# Reading a Protein Interface: Binder Mutations Around a Buried Arginine

The most distinctive residue of this site is an arginine. It projects from a β-strand of the target, a positive charge in largely aromatic surroundings, and a partner must answer both features at once. The target is a DUF4365 domain-containing protein from the FCB group of bacteria, and the binder is a small helical protein of 73 residues. Every structure and every outcome described here is computed, not measured, so whether any of these designs really binds is unknown.

Target sequence: MYIFEISAPRGFGEVWAHGHLKGLVPALQKPSKEIDPNYSGQYDFVMDKKIRIEVKASRAVDFESNEPLYVKALSSDSPKRFNMNFQQLKTYCCDVFIWVAVWRNEIKYWVLSSHEVENDANYSPGQHRGNEGEGQLHLNERNISQYDKYRVASDQLKSAIRKAYKRQMTQTAK

Starting design: MSIRDKILLEIFKGVVREILEIKPNDKELEEKAKKAYENIFGKSPPPERLPLMLLWLHDLYMEAKERKRKREQ

Predicted complex (target, then binder):
């Protein structure tokens, strides 16, 4: 199951990142109405039969370049300014977000509760009627360190998802 | 990019030219990427490096397909 076998016009984030994360965390399952009767395609994975998970992936690129991706993709030690766009952040549709940022030489992961995303100072909520809760967030060299407390290694993803879920339940019990 | 990364990228461009005419499966591409890395770096790629190398190959493949599409218009 690799990106060359998929001819669908889906993007980097849906095909590559989902496959990558399933390999890292086998406990991630496809959502279904059996597990969640309200499921209609609004989040990417379920874990522990109850944790609704949305994955957002972006590549660190030189945003001032018009070159092809294999040229403008940045290594993590690059001094160049970058921008990573996380769009369609549907905070009402999931409990936990996994952010996957891809540099040329490494992959970084963050795990946040939906409450933490929705209330983040850099989160811009949706402005269209009917698109409420479909915000966006731009990671760049200036703000990325603000998320260090949510940063995890790949072998810590499973436990981080559970911890974020517990935070979500506490944060939304009021 | 490092010198070794640049050499690896040039090898991957050759791999992409082959698959535009004869499409190999993902396992064959994976083995080609591993061998190229080992030849250049003297060791097996770290586990997360392989997904990144496959992503490089995909980027190059999409660029090559777009160029071919424009030539055939």
């Amino acid at each position: 199951m690799y990106i060359f076998e998929i001819s669908a016009p889906r993007g980097f984030g849906e095909v590559w990142a989902h496959g990558h994360l399933k390999g890292l965390v086998p406990a991630l399952q496809k959502p279904s109405k059996e597990i969640d009767p309200n499921y209609s395609g609004q989040y990417d994975f379920v874990m522990d039969k109850k944790i609704r998970i949305e994955v957002k992936a972006s590549r660190a690129v030189d945003f001032e370049s018009n070159e092809p991706l294999y040229v403008k993709a940045l290594s993590s030690d690059s001094p160049k300014r970058f921008n990573m766009n996380f769009q369609q952040l549907k905070t009402y549709c999931c409990d936990v977000f996994i952010w996957v940022a891809v540099w040329r030489n490494e992959i970084k992961y963050w795990v946040l509760s939906s409450h933490e995303v929705e209330n983040d100072a850099n989160y811009s909520p949706g402005q269209h009627r009917g698109n409420e809760g479909e915000g966006q967030l731009h990671l760049n060299e200036r703000n990325i360190s603000q998320y260090d407390k949510y940063r995890v290694a790949s072998d810590q993803l499973k436990s981080a998802i559970r911890k974020a879920y517990k935070r979500q339940m506490t944060q939304t019990a009021k | 990019m490092s010198i070794r990364d640049k050499i690896l990228l040039e090898i991957f461009k050759g791999v992409v030219r082959e698959i535009l005419e004869i499409k190999p499966n993902d396992k064959e591409l994976e083995e080609k990427a591993k061998k190229a890395y080992e030849n250049i770096f003297g060791k097996s790629p770290p586990p997360e490096r392989l997904p990144l190398m496959l992503l490089w190959l995909h980027d190059l493949y999409m660029e090559a397909k777009e160029r071919k599409r424009k030539r055939e218009q």

The arginine is target Arg59. In the starting model, binder Asp59 forms a salt bridge with it, while binder Leu55 covers its side chain along with target Phe12 and Trp16. Both come from the binder's third helix, which supplies most of the interface. Next to them, binder Leu52 lies along target Asn105, Glu106 and Ile107, and binder Trp56 rests on target Arg104. The second helix reaches another patch, where binder Leu29 meets target Phe4 and binder Asp26 bonds to the backbone of target Tyr2.

Each variant below is compared with the best design so far, which at first is the starting design.

## p.Lys23Tyr with p.Trp56Glu

This double variant is predicted to be strongly deleterious, and the best design so far is unchanged. Lys23 sits in a loop without a steady target contact, whereas Trp56 lies against target Arg104. With both mutations the model finds no reliable placement for the binder, so there are no new contacts to interpret. Glutamate could in principle attract an arginine, but it lacks tryptophan's broad aromatic surface, which may be part of the problem. The pair does not show how much each mutation contributes.

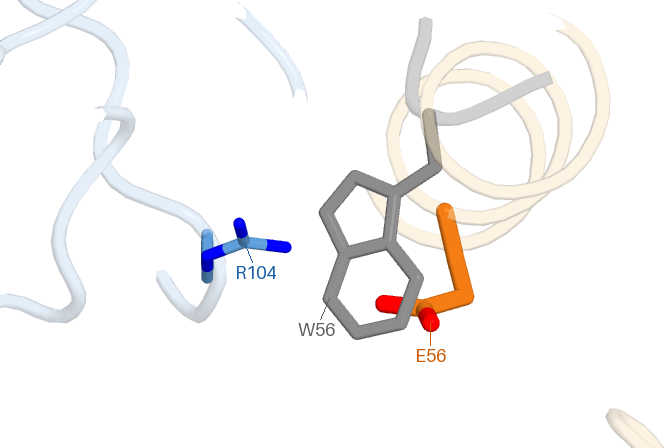
The p.Trp56Glu mutation beside target Arg104, with the old side chain in gray, the new one in orange and the target in blue. Dashes in these pictures mark polar contacts in a single prediction; some don't hold up in repeat predictions, and the text doesn't count them.

## p.Pro51Ser

Predicted affinity is higher with this mutation, and the variant becomes the best design so far. Residue 51, on the third helix, keeps its backbone hydrogen bond to target Trp16 and still touches target Trp16 and His20. Serine adds a hydrogen bond to target His20. Proline's side chain has no polar group to offer, so the new hydroxyl is a likely source of the gain. Nearby, binder Glu48 now also touches target His20 and Tyr109.

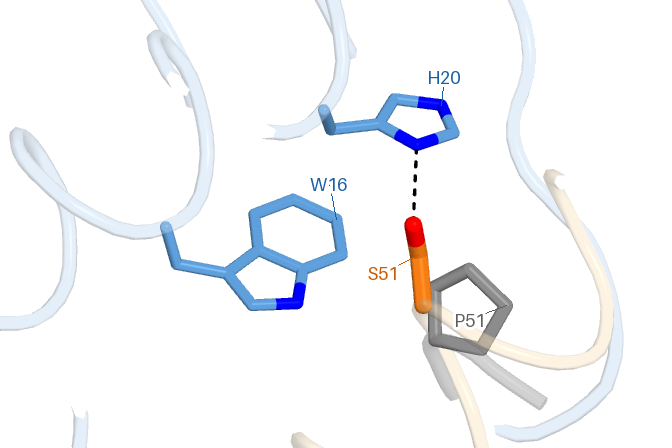
The p.Pro51Ser mutation, shown with target Trp16 and His20.

## p.Asp26Ile with p.Asp59Glu

Together these mutations are predicted to be deleterious, so they are not carried forward. In the best design so far, Asp26 hydrogen-bonds to the backbone of target Tyr2, Ile3 and Phe4. Isoleucine has no polar group to do this and keeps only contacts with target Met1 and Phe4. Glu59, still acidic, retains the salt bridge with target Arg59 but exchanges contact with target Tyr70 for contact with target Leu69. The contacts alone do not show which change matters more.

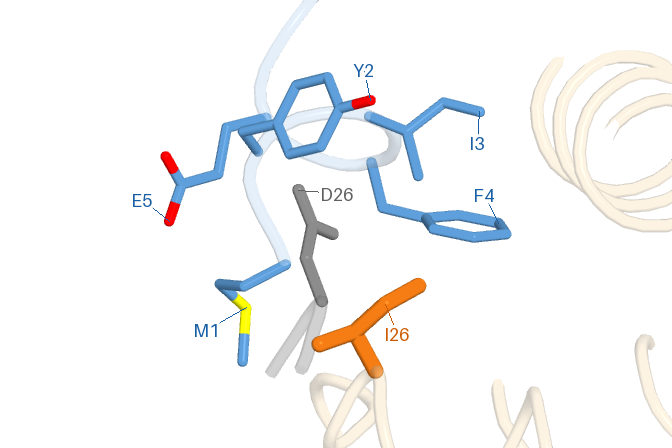
The p.Asp26Ile mutation near target Met1, Tyr2, Ile3, Phe4 and Glu5.

## p.Leu60Val

On its own, this mutation is predicted to be about neutral, and the best design so far stays in place. Leu60 has no steady target contact here, while the shorter valine touches target Tyr70. Elsewhere, binder Asp26 loses its hydrogen bonds to the backbone of target Tyr2 and Ile3. Both side chains at position 60 are apolar, which may be why so little changes overall.

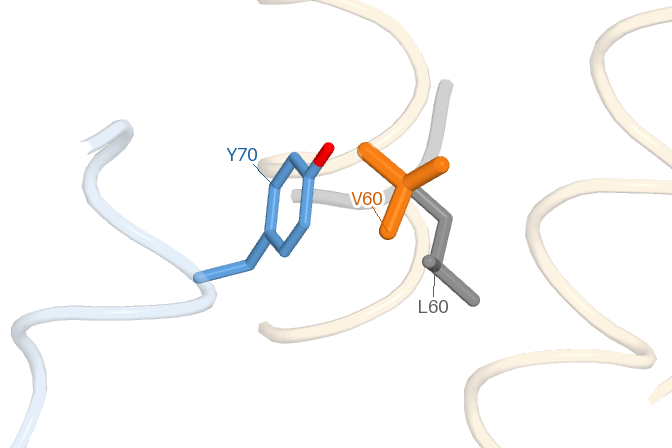
The p.Leu60Val mutation beside target Tyr70.

## p.Asp26Leu with p.Asp59Thr

The pair comes out close to neutral, and neither mutation is kept. Leu26 gives up the backbone hydrogen bonds and touches only target Tyr2. Thr59, having no charge, replaces the salt bridge to target Arg59 with a hydrogen bond, and it contacts target Leu69 instead of Tyr70. Binder Glu63 gains a hydrogen bond to the backbone of target Leu69, which may offset part of the loss. Because the two mutations come together, the result does not show that either position tolerates change by itself.

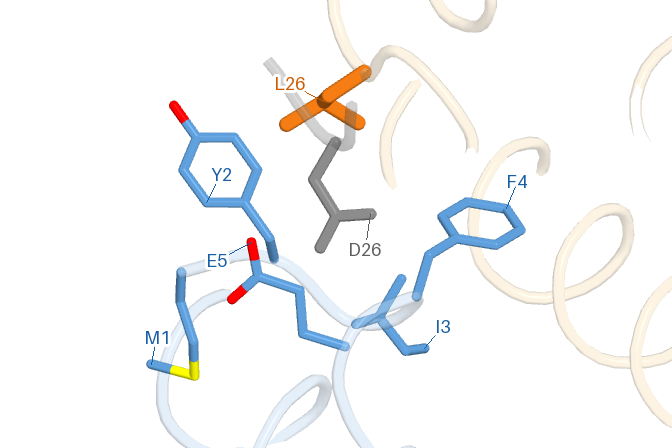
The p.Asp26Leu mutation near target Met1, Tyr2, Ile3, Phe4 and Glu5.

## p.Asp26Ser with p.Leu29Ile

Predicted affinity rises, and both mutations enter the best design so far. Ser26 hydrogen-bonds through its side chain to the backbone of target Ile3 and Phe4, and it gains bonds to target Glu5 from both its side chain and its backbone. Replacing an acid with a neutral hydroxyl beside the acidic Glu5 plausibly removes some repulsion. Ile29 lies against target Phe4, just as Leu29 did. The benefit belongs to the pair, since neither mutation is tested alone.

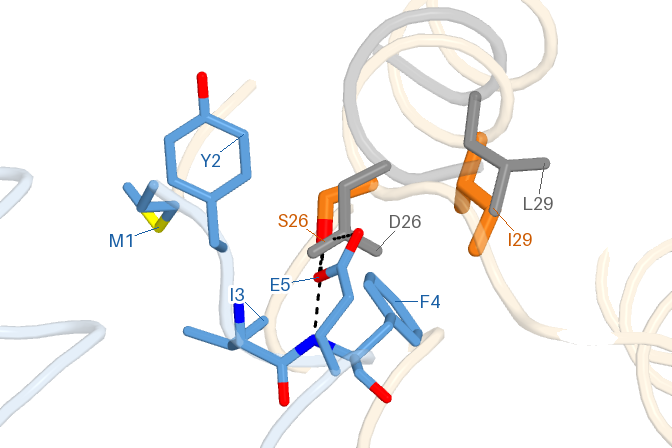
The p.Asp26Ser and p.Leu29Ile mutations near target Met1, Tyr2, Ile3, Phe4 and Glu5.

## p.Val15Leu with p.Leu60Val

This combination is predicted to be deleterious and is set aside. Residue 15, on the first helix, has no steady target contact before or after the change, and residue 60 touches target Tyr70 in both forms. The visible losses are elsewhere: binder Pro24 leaves target Phe4, and Ser26 loses its hydrogen bonds to the backbone of target Ile3 and Phe4. How the mutations lead to those losses is not clear from the contacts.

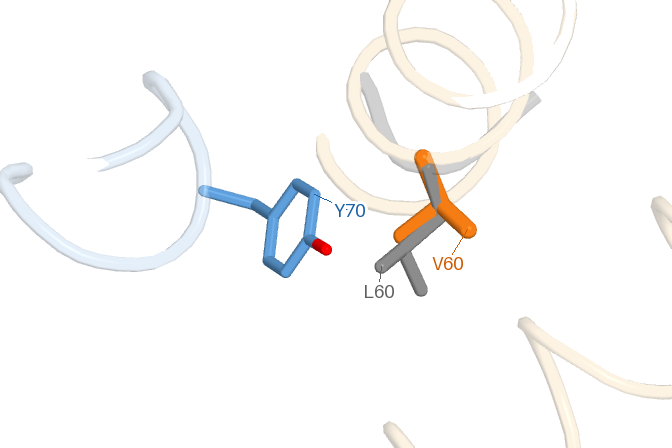
The p.Leu60Val mutation beside target Tyr70, in the variant that also carries p.Val15Leu.

## p.Glu48Leu

Predicted affinity falls sharply, and glutamate is retained. Glu48 touches target His20 and Tyr109 and hydrogen-bonds to target Tyr109 and Ser154. Leucine cannot form such bonds, and here it makes only marginal contact with the same region. Binder Pro24 also leaves target Phe4, and Ser26 loses some of its hydrogen bonds. These changes fit a weaker interface, but they do not fully account for so large a drop.

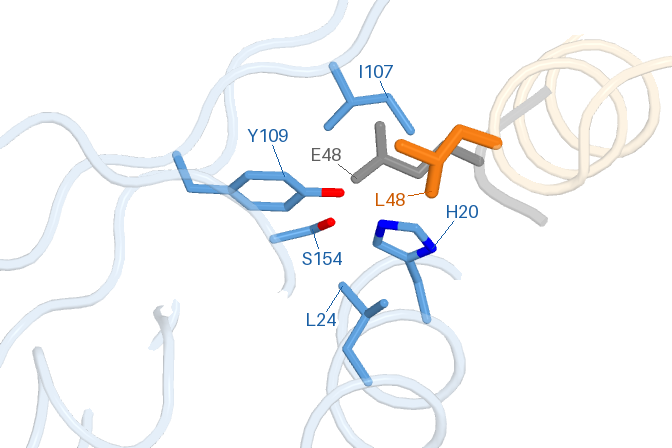
The p.Glu48Leu mutation near target His20, Ile107, Tyr109 and Ser154.

## p.Pro47Glu with p.Ser51Gly

The double variant is predicted to be strongly deleterious, leaving the best design so far as it was. Gly51 keeps the backbone hydrogen bond to target Trp16 but, with no side chain, loses the bond to target His20 and the contacts around it. Glu47 only grazes target His20, Gly23 and Leu24. The missing serine side chain probably contributes, although the share due to Glu47 cannot be separated.

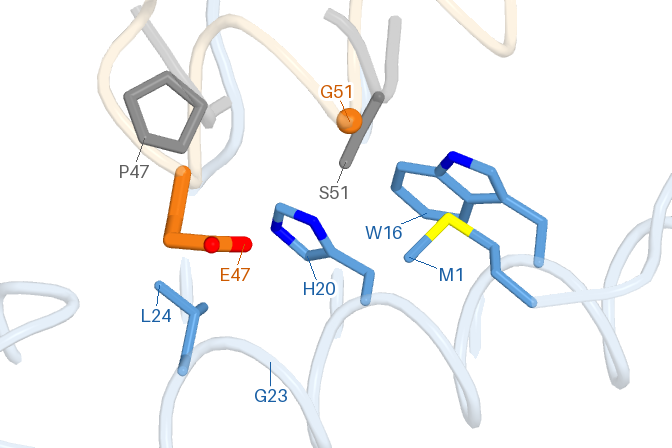
The p.Ser51Gly and p.Pro47Glu mutations near target Trp16, His20, Gly23 and Leu24.

## p.Arg4Lys

This mutation is predicted to be neutral, and arginine stays. Residue 4 lies on the first helix with no steady target contact in either form. Lysine also preserves the positive charge, so a minimal effect is unsurprising.

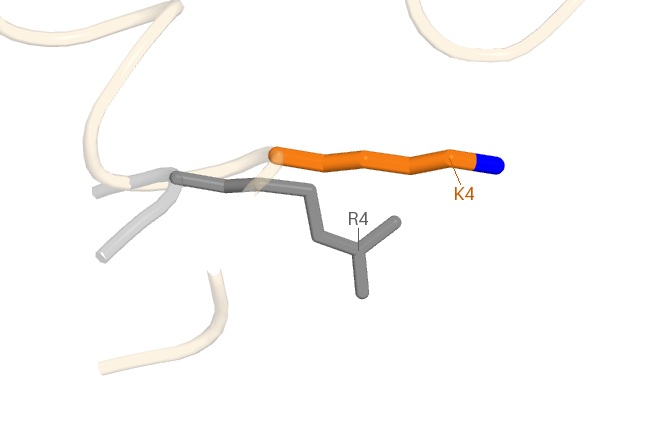
The p.Arg4Lys mutation, with no target residue close enough to be drawn.

## p.Glu48Phe with p.Leu52Phe

Here predicted affinity is far lower, and neither mutation is kept. Before the change, Glu48 bonds to target Tyr109 and Ser154, while Leu52 lies along target Asn105, Glu106 and Ile107. With two phenylalanines the model finds no dependable binding pose. Their bulk may be hard to fit at this closely covered surface, but the pair does not show which one is responsible.

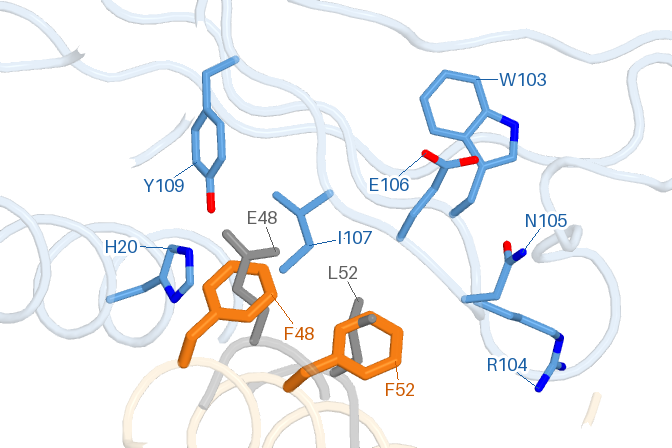
The p.Leu52Phe and p.Glu48Phe mutations near target His20, Asn105, Glu106, Ile107 and Tyr109.

## p.Val15Leu

Alone, this mutation is predicted to be deleterious, and valine remains. Neither side chain has a steady target contact, so any effect must be indirect. As in the earlier pair with p.Leu60Val, binder Pro24 leaves target Phe4 and Ser26 loses its bonds to the backbone of target Ile3 and Phe4. Leucine is larger than valine and may slightly shift the binder's own packing.

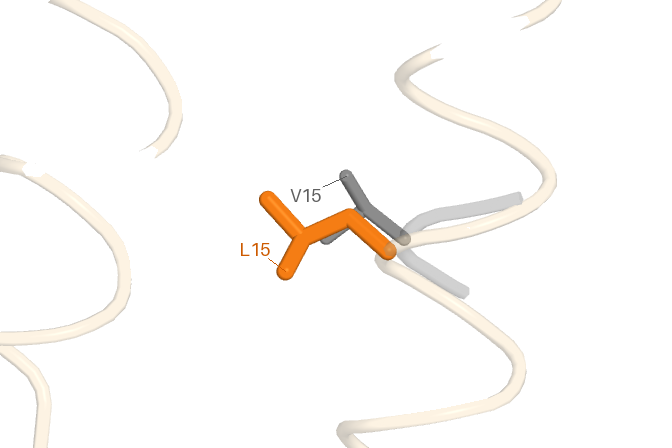
The p.Val15Leu mutation, with no target residue close enough to be drawn.

## p.Glu48Leu with p.Leu60Val

The pair is predicted to be beneficial, and both mutations join the best design so far. Leu48 now settles against target Ile107, an apolar match, and Val60 stays on target Tyr70. Binder Asp5 gains a salt bridge with target Arg104, Leu52 reaches target Trp16, and the Trp56 side chain hydrogen-bonds to the backbone of target Tyr70. These gains come despite the loss of the Ser26 bonds to the backbone of target Ile3 and Phe4. Since p.Glu48Leu alone is strongly deleterious, its value appears to depend on context. The contacts do not explain why valine at position 60 makes such a difference.

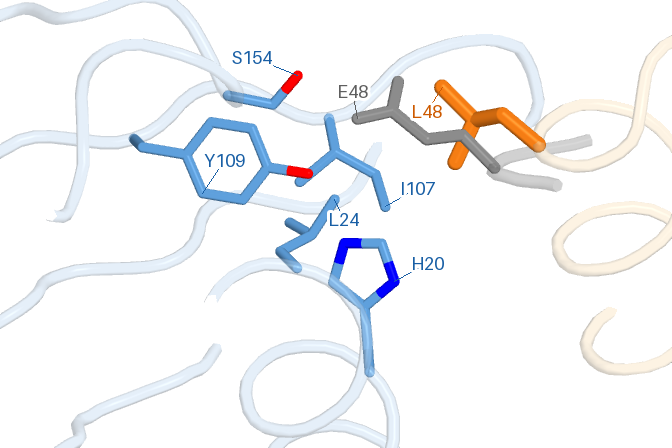
The p.Glu48Leu mutation near target His20, Ile107, Tyr109 and Ser154, in the variant that also carries p.Leu60Val.

## p.Ile29Tyr

Predicted affinity drops steeply, and isoleucine is kept. Tyr29 still touches target Phe4, so the local contact survives. The losses lie on the third helix, where Leu48 leaves target Ile107 and Leu52 leaves target Trp16 and Arg104. The larger tyrosine probably cannot be accommodated without displacing the binder.

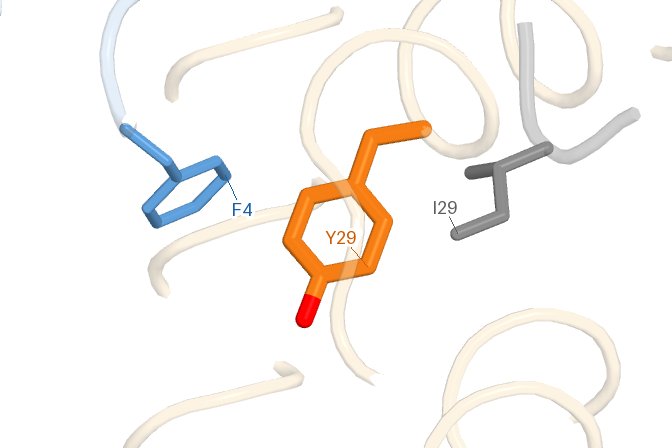
The p.Ile29Tyr mutation beside target Phe4.

## p.Arg17Lys with p.Pro47Glu

This pair is predicted to be strongly deleterious and is not adopted. Neither position has a steady target contact before or after mutation. Even so, binder Leu52 loses target Trp16 and Arg104, and the Trp56 side chain moves its hydrogen bond from the backbone of target Tyr70 to that of target Arg104. Lysine preserves the charge of arginine, whereas glutamate adds a new one, so Glu47 is the likelier culprit, though this remains unproven.

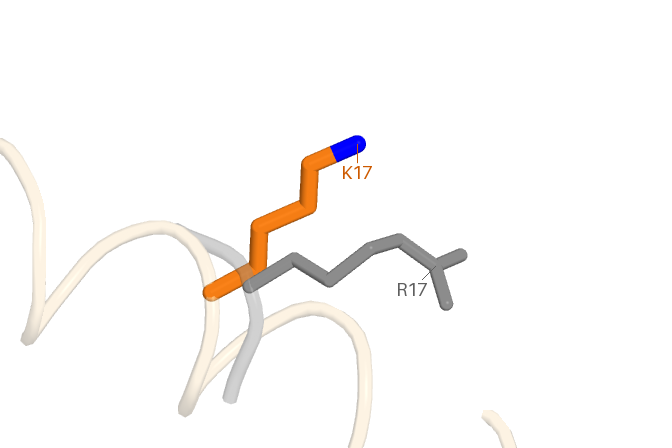
The p.Arg17Lys mutation, with no target residue close enough to be drawn.

## p.Glu10Ala with p.Leu55Lys

Predicted affinity is much lower for this variant, and the best design so far stands. Glu10 has no steady target contact, but Leu55 covers target Phe12, Trp16 and Arg59. With both mutations, no trustworthy pose emerges. Lysine would place a positive charge near target Arg59 and among aromatic rings, a probable reason for the failure, although p.Glu10Ala is not tested separately.

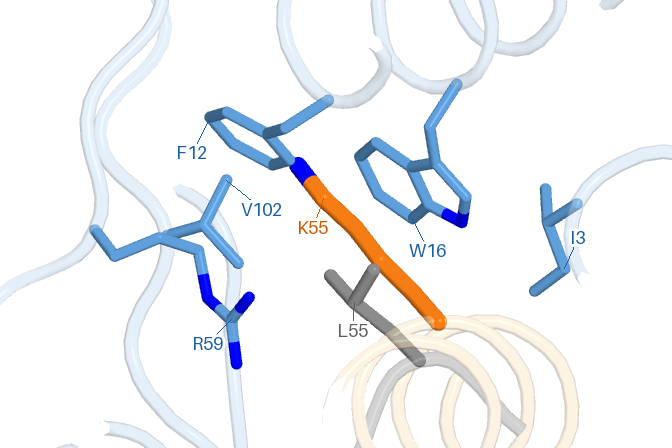
The p.Leu55Lys mutation laid onto the earlier design's pose, near target Phe12, Trp16 and Arg59.

## The final design

The overall best design carries p.Asp26Ser, p.Leu29Ile, p.Glu48Leu, p.Pro51Ser and p.Leu60Val. Its predicted affinity is much higher than that of the starting design, and its modelled interface is confident.

Final design: MSIRDKILLEIFKGVVREILEIKPNSKEIEEKAKKAYENIFGKSPPPLRLSLMLLWLHDVYMEAKERKRKREQ

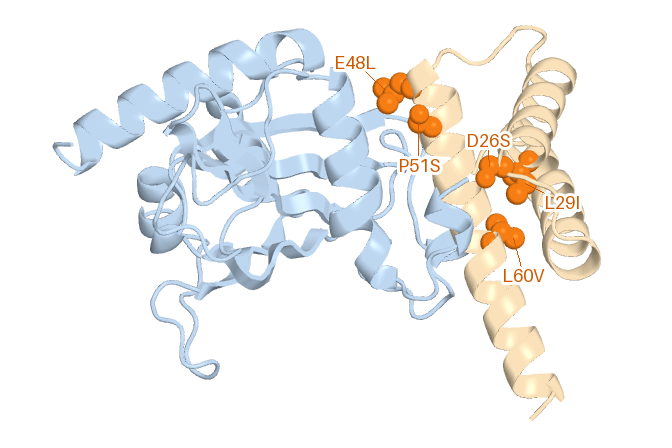
The whole final complex, with the target in pale blue, the binder in pale orange and the side chains that differ from the start as orange spheres.

## What this target wants from a binder

The predictions favor a third helix that presents an apolar face with a few well-placed polar groups. Leucines at binder positions 52 and 55 cover target Trp16, Phe12 and the strand around Ile107. Replacing them with phenylalanine or lysine coincides with failure, though always alongside a second mutation. Trp56 spans target Tyr70 and Arg104, and its replacement by glutamate also fails only as part of a pair.

Asp59 answers target Arg59 with a salt bridge. An acid suits that charge, but the paired tests do not prove it essential, since threonine appears in a neutral variant. At position 29, a medium-sized apolar residue suits target Phe4, and tyrosine is best avoided. Serine is favored at position 51 by a direct test. At position 26 it is favored only together with Ile29. Neither serine appears among the final model's main contacts, so their part in the finished interface is uncertain.

Position 48 calls for the most caution: leucine is favored with Val60 but strongly disfavored with Leu60. Away from the contact surface, the predictions favor keeping Val15 and suggest avoiding glutamate at position 47, which appears in two failing pairs. Position 4 accepts either arginine or lysine. A residue that never touches the target can still matter, so the whole binder deserves attention, not only its contact face.